Designing a minibinder for a mixed greasy and charged face of a DUF1795 domain protein

The difficulty of this site is that it asks for two kinds of chemistry at once. The target, a DUF1795 domain-containing protein from Bradymonas sediminis, offers nonpolar patches for a binder to cover, but charged side chains sit among and around them. A binder must bury greasy surface without stranding a charge, and must meet the charges with suitable partners. Every structure and outcome below is computed, by comparing how a structure prediction model rates each interface; none is measured.

Target sequence: MFGSLNCKSDPVDPDSLPAWTFQSPTAPYSVEVPGQWAQTPVEEINRFADLALRVEDQYFLIIIPQKLPQYEGVASPDALDLKRASVGVLKERVTEFNVEREGPLELNGQPALSVFASGVHEGDPVKYINTYTTHDSWGFQIIAWGPASNENGLVEATDKLLAGLQFKGVSAADGVEPGAQESADSE
Starting binder, 64 residues: VKLRLPEAEGFPPEELEAAKRYARRLKARGESPRMAELAYLAYFAFSDLEDMVRYFLRFFRRRR

Predicted starting complex, target first:
Amino acid sequence: MFGSLNCKSDPVDPDSLPAWTFQSPTAPYSVEVPGQWAQTPVEEINRFADLALRVEDQYFLIIIPQKLPQYEGVASPDALDLKRASVGVLKERVTEFNVEREGPLELNGQPALSVFASGVHEGDPVKYINTYTTHDSWGFQIIAWGPASNENGLVEATDKLLAGLQFKGVSAADGVEPGAQESADSE
Amino acid sequence: VKLRLPEAEGFPPEELEAAKRYARRLKARGESPRMAELAYLAYFAFSDLEDMVRYFLRFFRRRR
Repeated sequence: MFGSLNCKSDPVDPDSLPAWTFQSPTAPYSVEVPGQWAQTPVEEINRFADLALRVEDQYFLIIIPQKLPQYEGVASPDALDLKRASVGVLKERVTEFNVEREGPLELNGQPALSVFASGVHEGDPVKYINTYTTHDSWGFQIIAWGPASNENGLVEATDKLLAGLQFKGVSAADGVEPGAQESADSE
Repeated sequence: VKLRLPEAEGFPPEELEAAKRYARRLKARGESPRMAELAYLAYFAFSDLEDMVRYFLRFFRRRR
């Protein structure tokens, strides 16, 4: 009977929770959302976000898609100007805002830029993990934040969410699906 | 020289003006028109920043 008392607490592993899919109604993206993330009404957080998510009372994440008329007809807009613009606004508005590190990453076939930053809100230290990318004439700001004491958990939860992000017309999974393609060797 | 700064209904006029001032300031510092227009849109997306953070802080604050 010892093991049966612990069975109800087994689903603390976020990787064991079933994922769910968000399909943006307005912008050309979807997200396979890890089960630990719960959807929150966007109007309670940011009216420009398509998606607002939280992990209990610890981590928060929003996705802000914006159609960028400045990039119409641009073959491959990069995220650098979007990142500079977003970081500039945050520097203007957040007390003690500081970029701690930044660099490139890839989001399922899209080049992107990551920014790790800190700030202070009403005396509380907060960490930001912001990701910037573009697709066609759209810009995407993916803003994750939480208490500074939770940074490692925020990083891990954010990385798992970003791994499920997909943009229309760029999905390599349709042509080369990683898990299913490995079983295709049975020919 | 001319910046394209689309209006958005439903925003307080002071927030729209603040976003426009920020974009014009960037242009005056020598940033490209494209950069200034992107900054306007980014400022726009953060117009709810105070509410966004206050919503978050409700979960880490027990007192008023």

On the target, L68, Y71, P77, L82, A85, V89 and L90 supply much of the nonpolar surface, and I62, W145 and P147 extend it. The charges include R47, D81, E92, R93, E122 and D124. The binder lays its long second helix across this face, with F46, M52 and F56 facing nonpolar residues, while E15, Y22 and R25 on its first helix reach E92, R93 and their neighbors. This starting design is the first baseline.

1. The first mutant carries L38->H, in helix 2 of the binder. Computed binding goes down sharply, and the baseline stays. L38 packs against L68, Y71 and D81 of the target, whereas H38 has no reliably predicted placement. A likely reason is that histidine is more polar than leucine and suits this largely nonpolar contact less well.

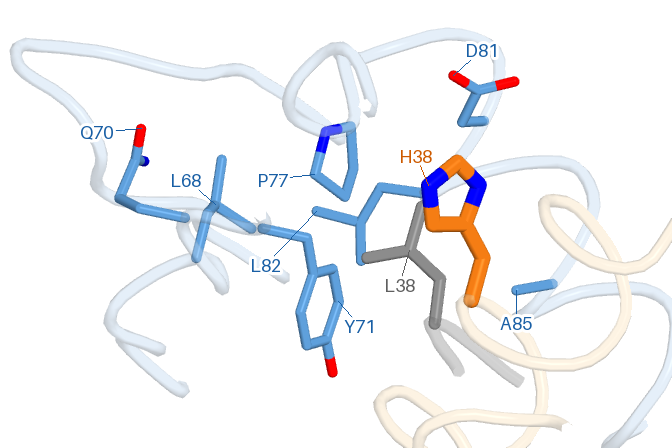
Close-up of L38->H near target residues L68, Y71, D81 and L82, with the old side chain gray, the new one orange and the target blue. Here and below, any dashes link polar atoms that lie close in one sampled model; some don't hold up in repeat predictions, and the text doesn't count them.

2. Next comes F44->N, also in helix 2. Computed binding goes up, and this mutant becomes the baseline. F44 packs on F48 of the target, while N44 only grazes it, so the gain does not come from a stronger contact here. Elsewhere, binder E37 gains a hydrogen bond to Y71 and R34 reaches P77, while L38 loses L68 and L49 loses L90. Perhaps a small polar side chain is simply easier to accommodate at this spot than a large aromatic one, but the contacts do not settle it.

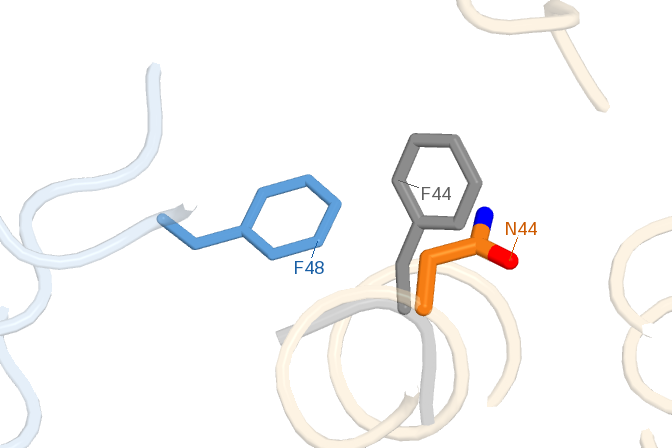
Close-up of F44->N beside target residue F48.

3. The mutant R34->F/V53->I changes two positions in helix 2. Computed binding goes up, and both mutations enter the baseline. R34 packs on V74 and P77 and hydrogen-bonds to the backbone of A75; F34 gives up that bond but packs on P69, Y71, V74, P77 and D81. At the other position, V53 touches H121, and I53 adds Y128 and W145. Both new side chains are larger and nonpolar, which probably helps them cover more of the target, though the pair cannot be split into separate contributions.

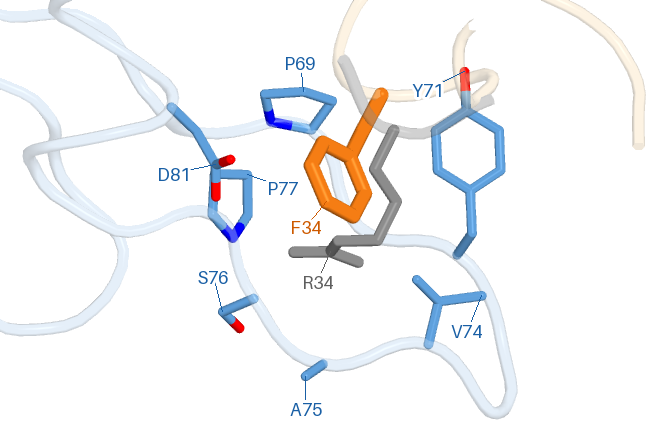
Close-up of R34->F near target residues P69, Y71, V74, P77 and D81.

4. In L38->R/E50->D, position 38 changes again, together with a second site in helix 2. Computed binding goes down sharply, so the baseline is unchanged. L38 now packs on P69, P77, D81 and L82, and E50 forms a salt bridge with R93 of the target. Neither replacement is placed with confidence. Arginine's charge is probably a poor match for the nonpolar part of the L38 contact, but the shortened acid at position 50 may share the blame.

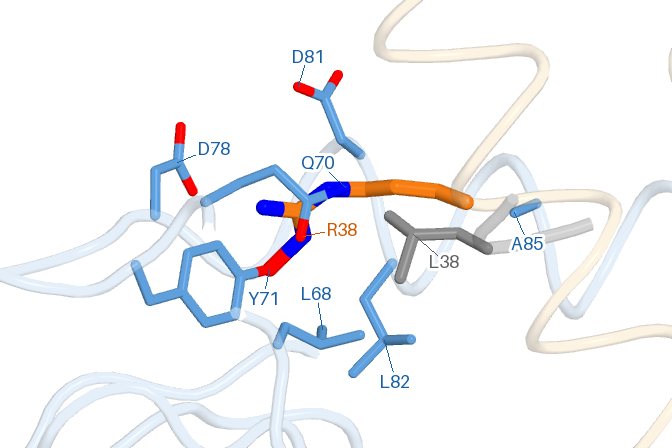
Close-up of L38->R near target residues Y71, D81, L82 and A85.

5. A single mutation, E37->M, follows in helix 2. Computed binding goes down sharply, and the baseline holds. E37 packs on P69 and Y71 and also hydrogen-bonds to Y71; the model finds no dependable position for M37. The likeliest explanation is the lost hydrogen bond, since methionine's side chain is a poor substitute for a carboxylate in that role.

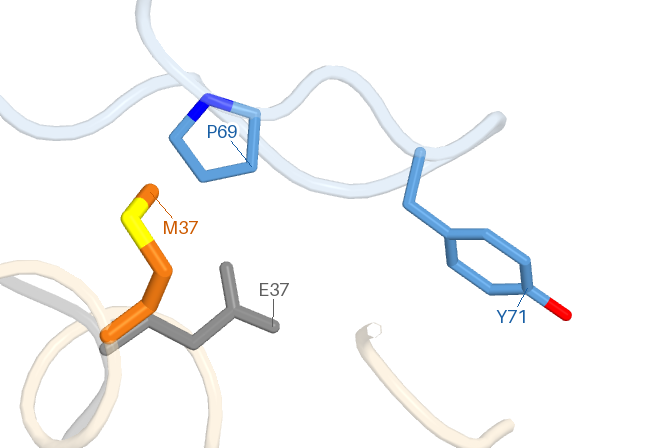
Close-up of E37->M beside target residues P69 and Y71.

6. The mutant F46->D places an acid in the middle of helix 2. Computed binding goes down sharply, and the mutation is not kept. F46 packs on V89, L90, R93 and V94 of the target. D46 still touches the first three and even gains a salt bridge with R93, but V94 is lost, as is a hydrogen bond between binder S47 and R93. It seems that one new charge pair does not repay the loss of a large aromatic side chain beside V89 and L90.

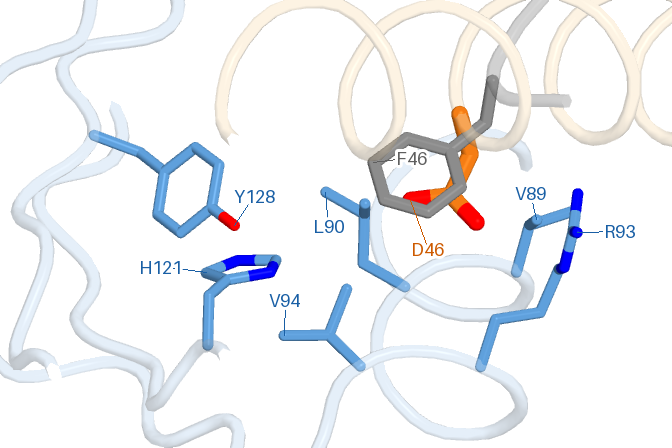
Close-up of F46->D near target residues V89, L90, R93 and V94.

7. G10->Q/L38->T pairs a loop residue with position 38. Computed binding goes down sharply, leaving the baseline as it was. The backbone of G10 hydrogen-bonds with R47 of the target, and L38 packs on P69, P77, D81 and L82. Neither Q10 nor T38 has a trustworthy predicted position. Threonine is smaller and more polar than leucine, which may well weaken the greasy contact, but G10->Q could also contribute.

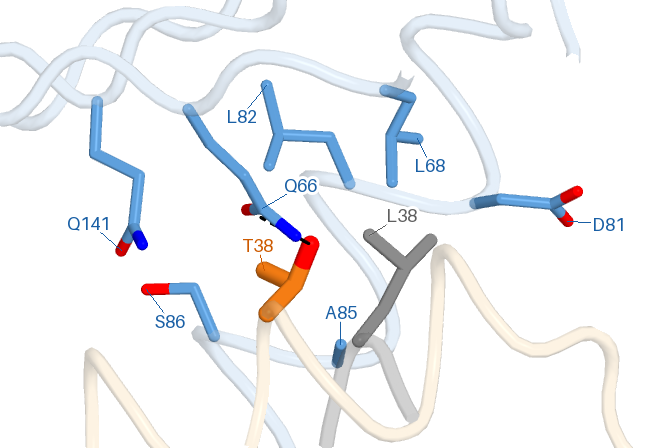
Close-up of L38->T near target residues L68, D81, L82 and A85.

8. F11->I alters the loop ahead of helix 1. Computed binding goes up, and I11 joins the baseline. F11 packs on R47 and F48 of the target; I11 keeps only F48. Two contacts also disappear elsewhere, between binder F34 and V74 and between binder R61 and E122. With fewer contacts and a better result, the contact pattern does not explain the gain. It shows only that the smaller nonpolar side chain is enough here.

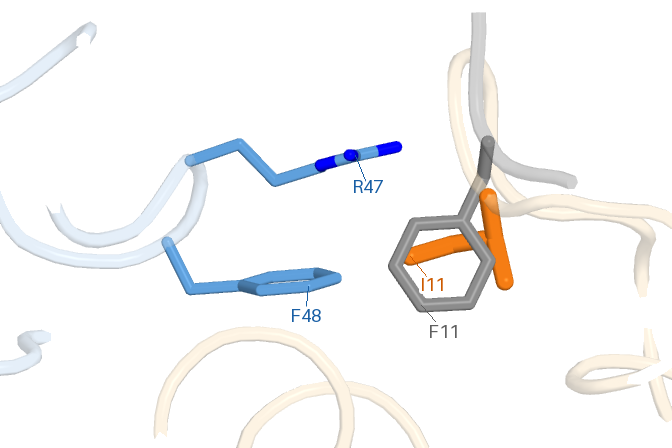
Close-up of F11->I beside target residues R47 and F48.

9. The mutant E15->Q/A39->I touches both helices. Computed binding goes down sharply, and neither mutation is carried forward. E15 makes a salt bridge with R93 of the target, while Q15 makes no lasting contact. A39 lies only lightly against A85 and V89; I39 packs on A85. Meanwhile, G10 loses its backbone bond with R47, I11 loses F48, and Y22 loses its hydrogen bond to the backbone of G88. Glutamine has no charge to pair with R93, a plausible part of the cost, but the bulkier residue at 39 cannot be cleared.

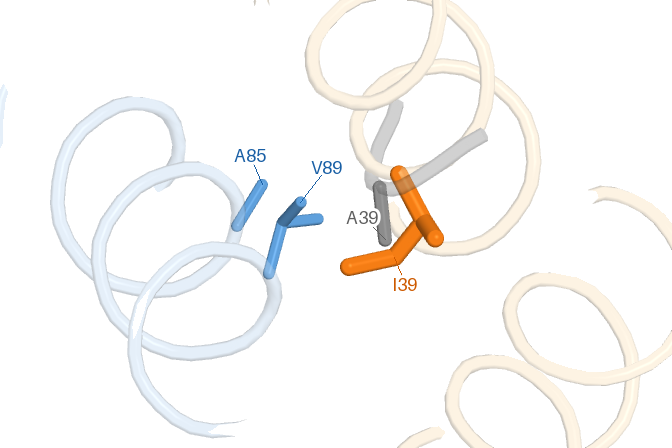
Close-up of A39->I beside target residues A85 and V89.

10. With E15->D/A45->P, position 15 changes again and a proline enters helix 2. Computed binding goes down sharply, and the baseline remains. E15 pairs with R93, while A45 packs on F48 and its backbone hydrogen-bonds with N46 of the target. Neither new residue is confidently positioned. Proline fits poorly within a helix, so it is a natural suspect, yet aspartate is also shorter than glutamate, and the two effects are not separated.

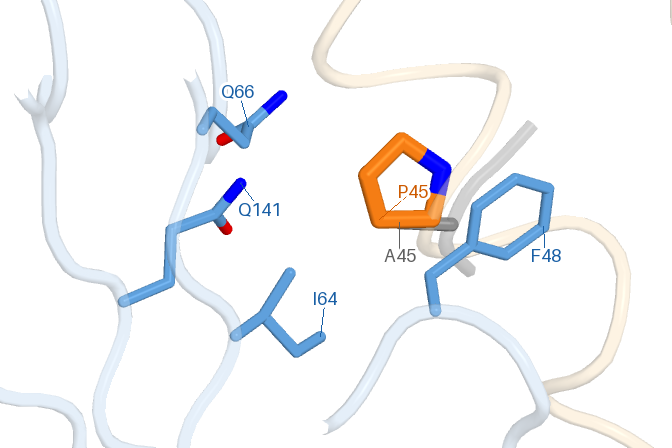
Close-up of A45->P near target residues F48 and I64.

11. N44->Y/R61->K brings an aromatic residue back to position 44 and swaps one positive charge for another. Computed binding goes down sharply, so both are dropped. Y44 packs on F48 of the target, as N44 does, and K61 forms a salt bridge with D124, which R61 only skims. Y22 loses its hydrogen bond to the backbone of G88. These contacts do not account for so large a fall. A bulky side chain at 44 may be unwelcome, but the pairing leaves that open.

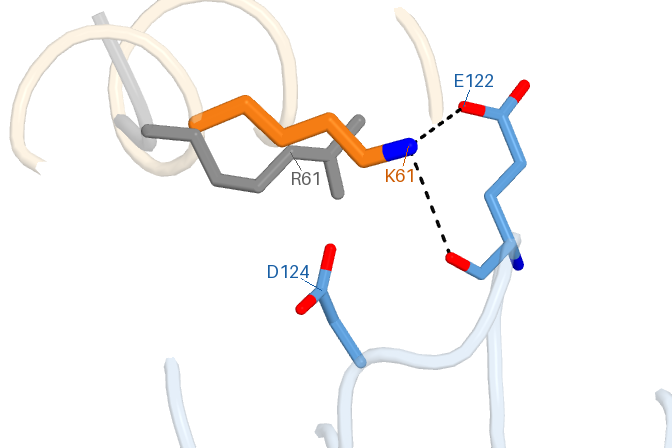
Close-up of R61->K beside target residues E122 and D124.

12. F34->R/F60->M restores the original arginine at 34 and changes a residue near the end of helix 2. Computed binding goes up, and this mutant is the new baseline. F34 packs on L68, Y71, A75, S76 and P77. R34 keeps Y71 and P77, hydrogen-bonds to the backbone of A75 and S76, and forms a salt bridge with D81. M60 packs on P147 just as F60 does. Arginine's positive charge suits D81, which may help, but the share due to M60 is unknown.

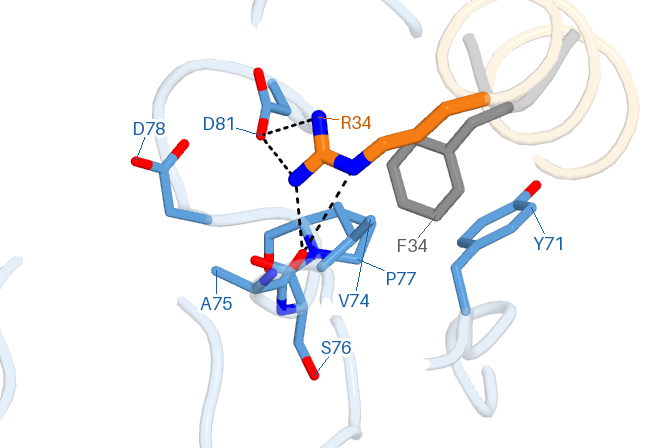
Close-up of F34->R near target residues Y71, A75, S76, P77 and D81.

13. R25->E reverses a charge on helix 1. Computed binding stays about level, and the baseline is retained. R25 forms a salt bridge with E92 of the target; E25 makes no lasting contact. Since losing the bridge and placing two acids in the same area changes so little, this charge pair probably contributes little to the prediction.

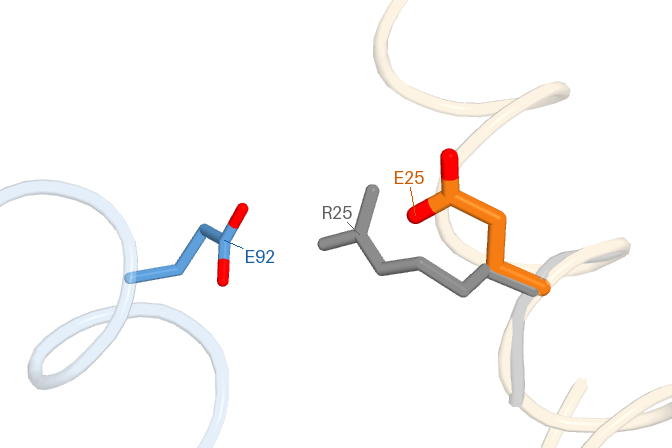
Close-up of R25->E beside target residue E92.

14. In R29->K/M60->F, a change on helix 1 accompanies the return of phenylalanine at 60. Computed binding goes down, and the baseline stands. Position 29 has no lasting target contact before or after. M60 packs on P147, and F60 adds D124. Farther away, R34 loses P77 and its hydrogen bond to the backbone of S76, though R34 and E37 both gain Q70. The weakened R34 contacts may matter, but the local contacts at 60 offer no explanation.

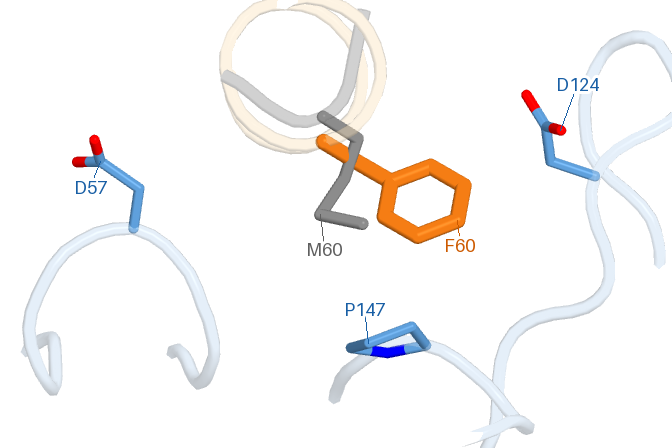
Close-up of M60->F near target residues D124 and P147.

15. N44->V tries a nonpolar residue at position 44 on its own. Computed binding goes down, and N44 stays in the baseline. N44 barely meets F48 of the target, whereas V44 packs on it. I11 also gains R47, but A8 loses F48, and R34 loses P77 and its bond to the S76 backbone. More contact with F48 is evidently not enough to raise the prediction; a polar side chain may suit this position better.

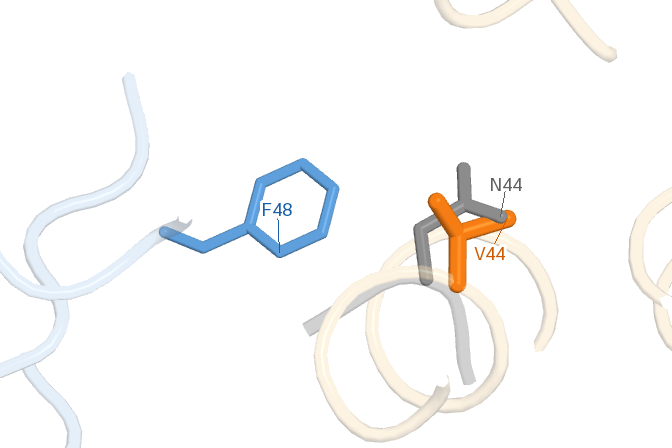
Close-up of N44->V beside target residue F48.

16. R34->I/A42->S changes two helix 2 positions. Computed binding holds roughly steady, and the baseline is kept. R34 touches Y71 and P77, bonds to the backbone of A75 and S76, and pairs with D81. I34 trades the polar contacts for packing on P69, Y71, V74 and P77. Both A42 and S42 pack on A85. Nonpolar packing may offset the lost polar contacts at 34, although a contribution from position 42 cannot be excluded.

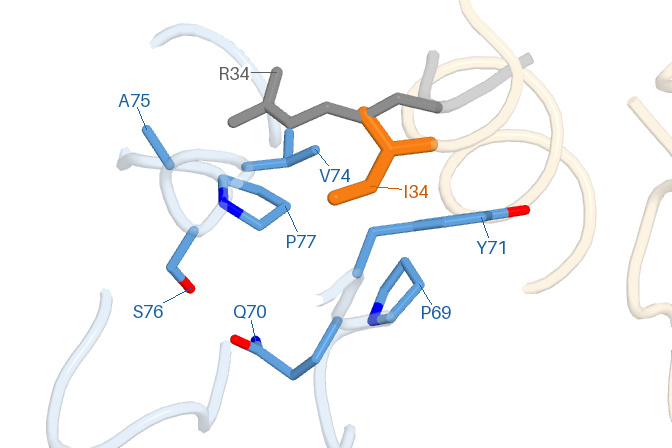
Close-up of R34->I near target residues P69, Y71, V74, A75 and P77.

The overall best is the mutant from paragraph 12. Its computed binding is far higher than that of the starting design, from which it differs by F11->I, F44->N, V53->I and F60->M; position 34 is back to arginine.

Best design: VKLRLPEAEGIPPEELEAAKRYARRLKARGESPRMAELAYLAYNAFSDLEDMIRYFLRFMRRRR

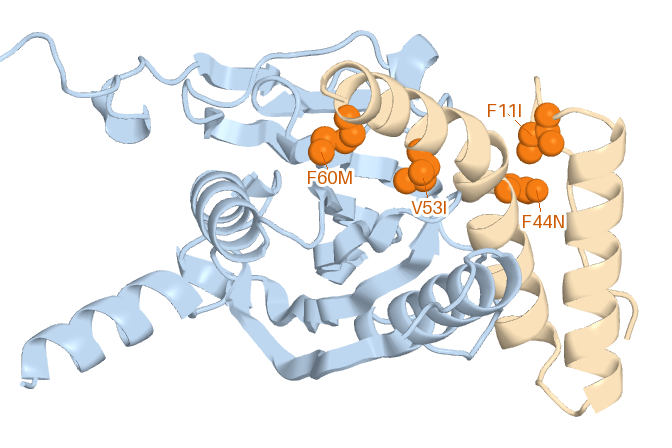
The whole final complex, with the target pale blue, the binder pale orange and the side chains that differ from the start shown as orange spheres.

What this target wants, as far as the predictions show, is a greasy helix 2 with polar groups at particular points. Position 38 favors leucine against P77, L82 and A85: histidine alone is strongly disfavored, and arginine and threonine fare no better in paired mutants. Position 46 favors a large aromatic beside V89 and L90, and an acid there is costly even when it pairs with R93. Position 37 favors glutamate, which can hydrogen-bond to Y71. In the final model, M52, I53 and F56 cover the nonpolar area around W145, but M52 and F56 are never varied, so their importance is inferred from contacts alone.

Around F48, more packing is not automatically better. Isoleucine is favored over phenylalanine at 11, and asparagine over phenylalanine or valine at 44; tyrosine at 44 also does badly, though alongside another mutation. Position 34 is adaptable, since arginine, phenylalanine and isoleucine all appear in well-rated designs. Methionine is the better-supported choice at 60, but both comparisons include a second change.

Among the charges, E15 and E50 face R93 and are best kept, with the caution that each was altered only in company. The bridge from R25 to E92 looks dispensable. The predictions favor avoiding polar replacements at 38, an acid at 46 and the loss of glutamate at 37, and they advise caution with proline at 45.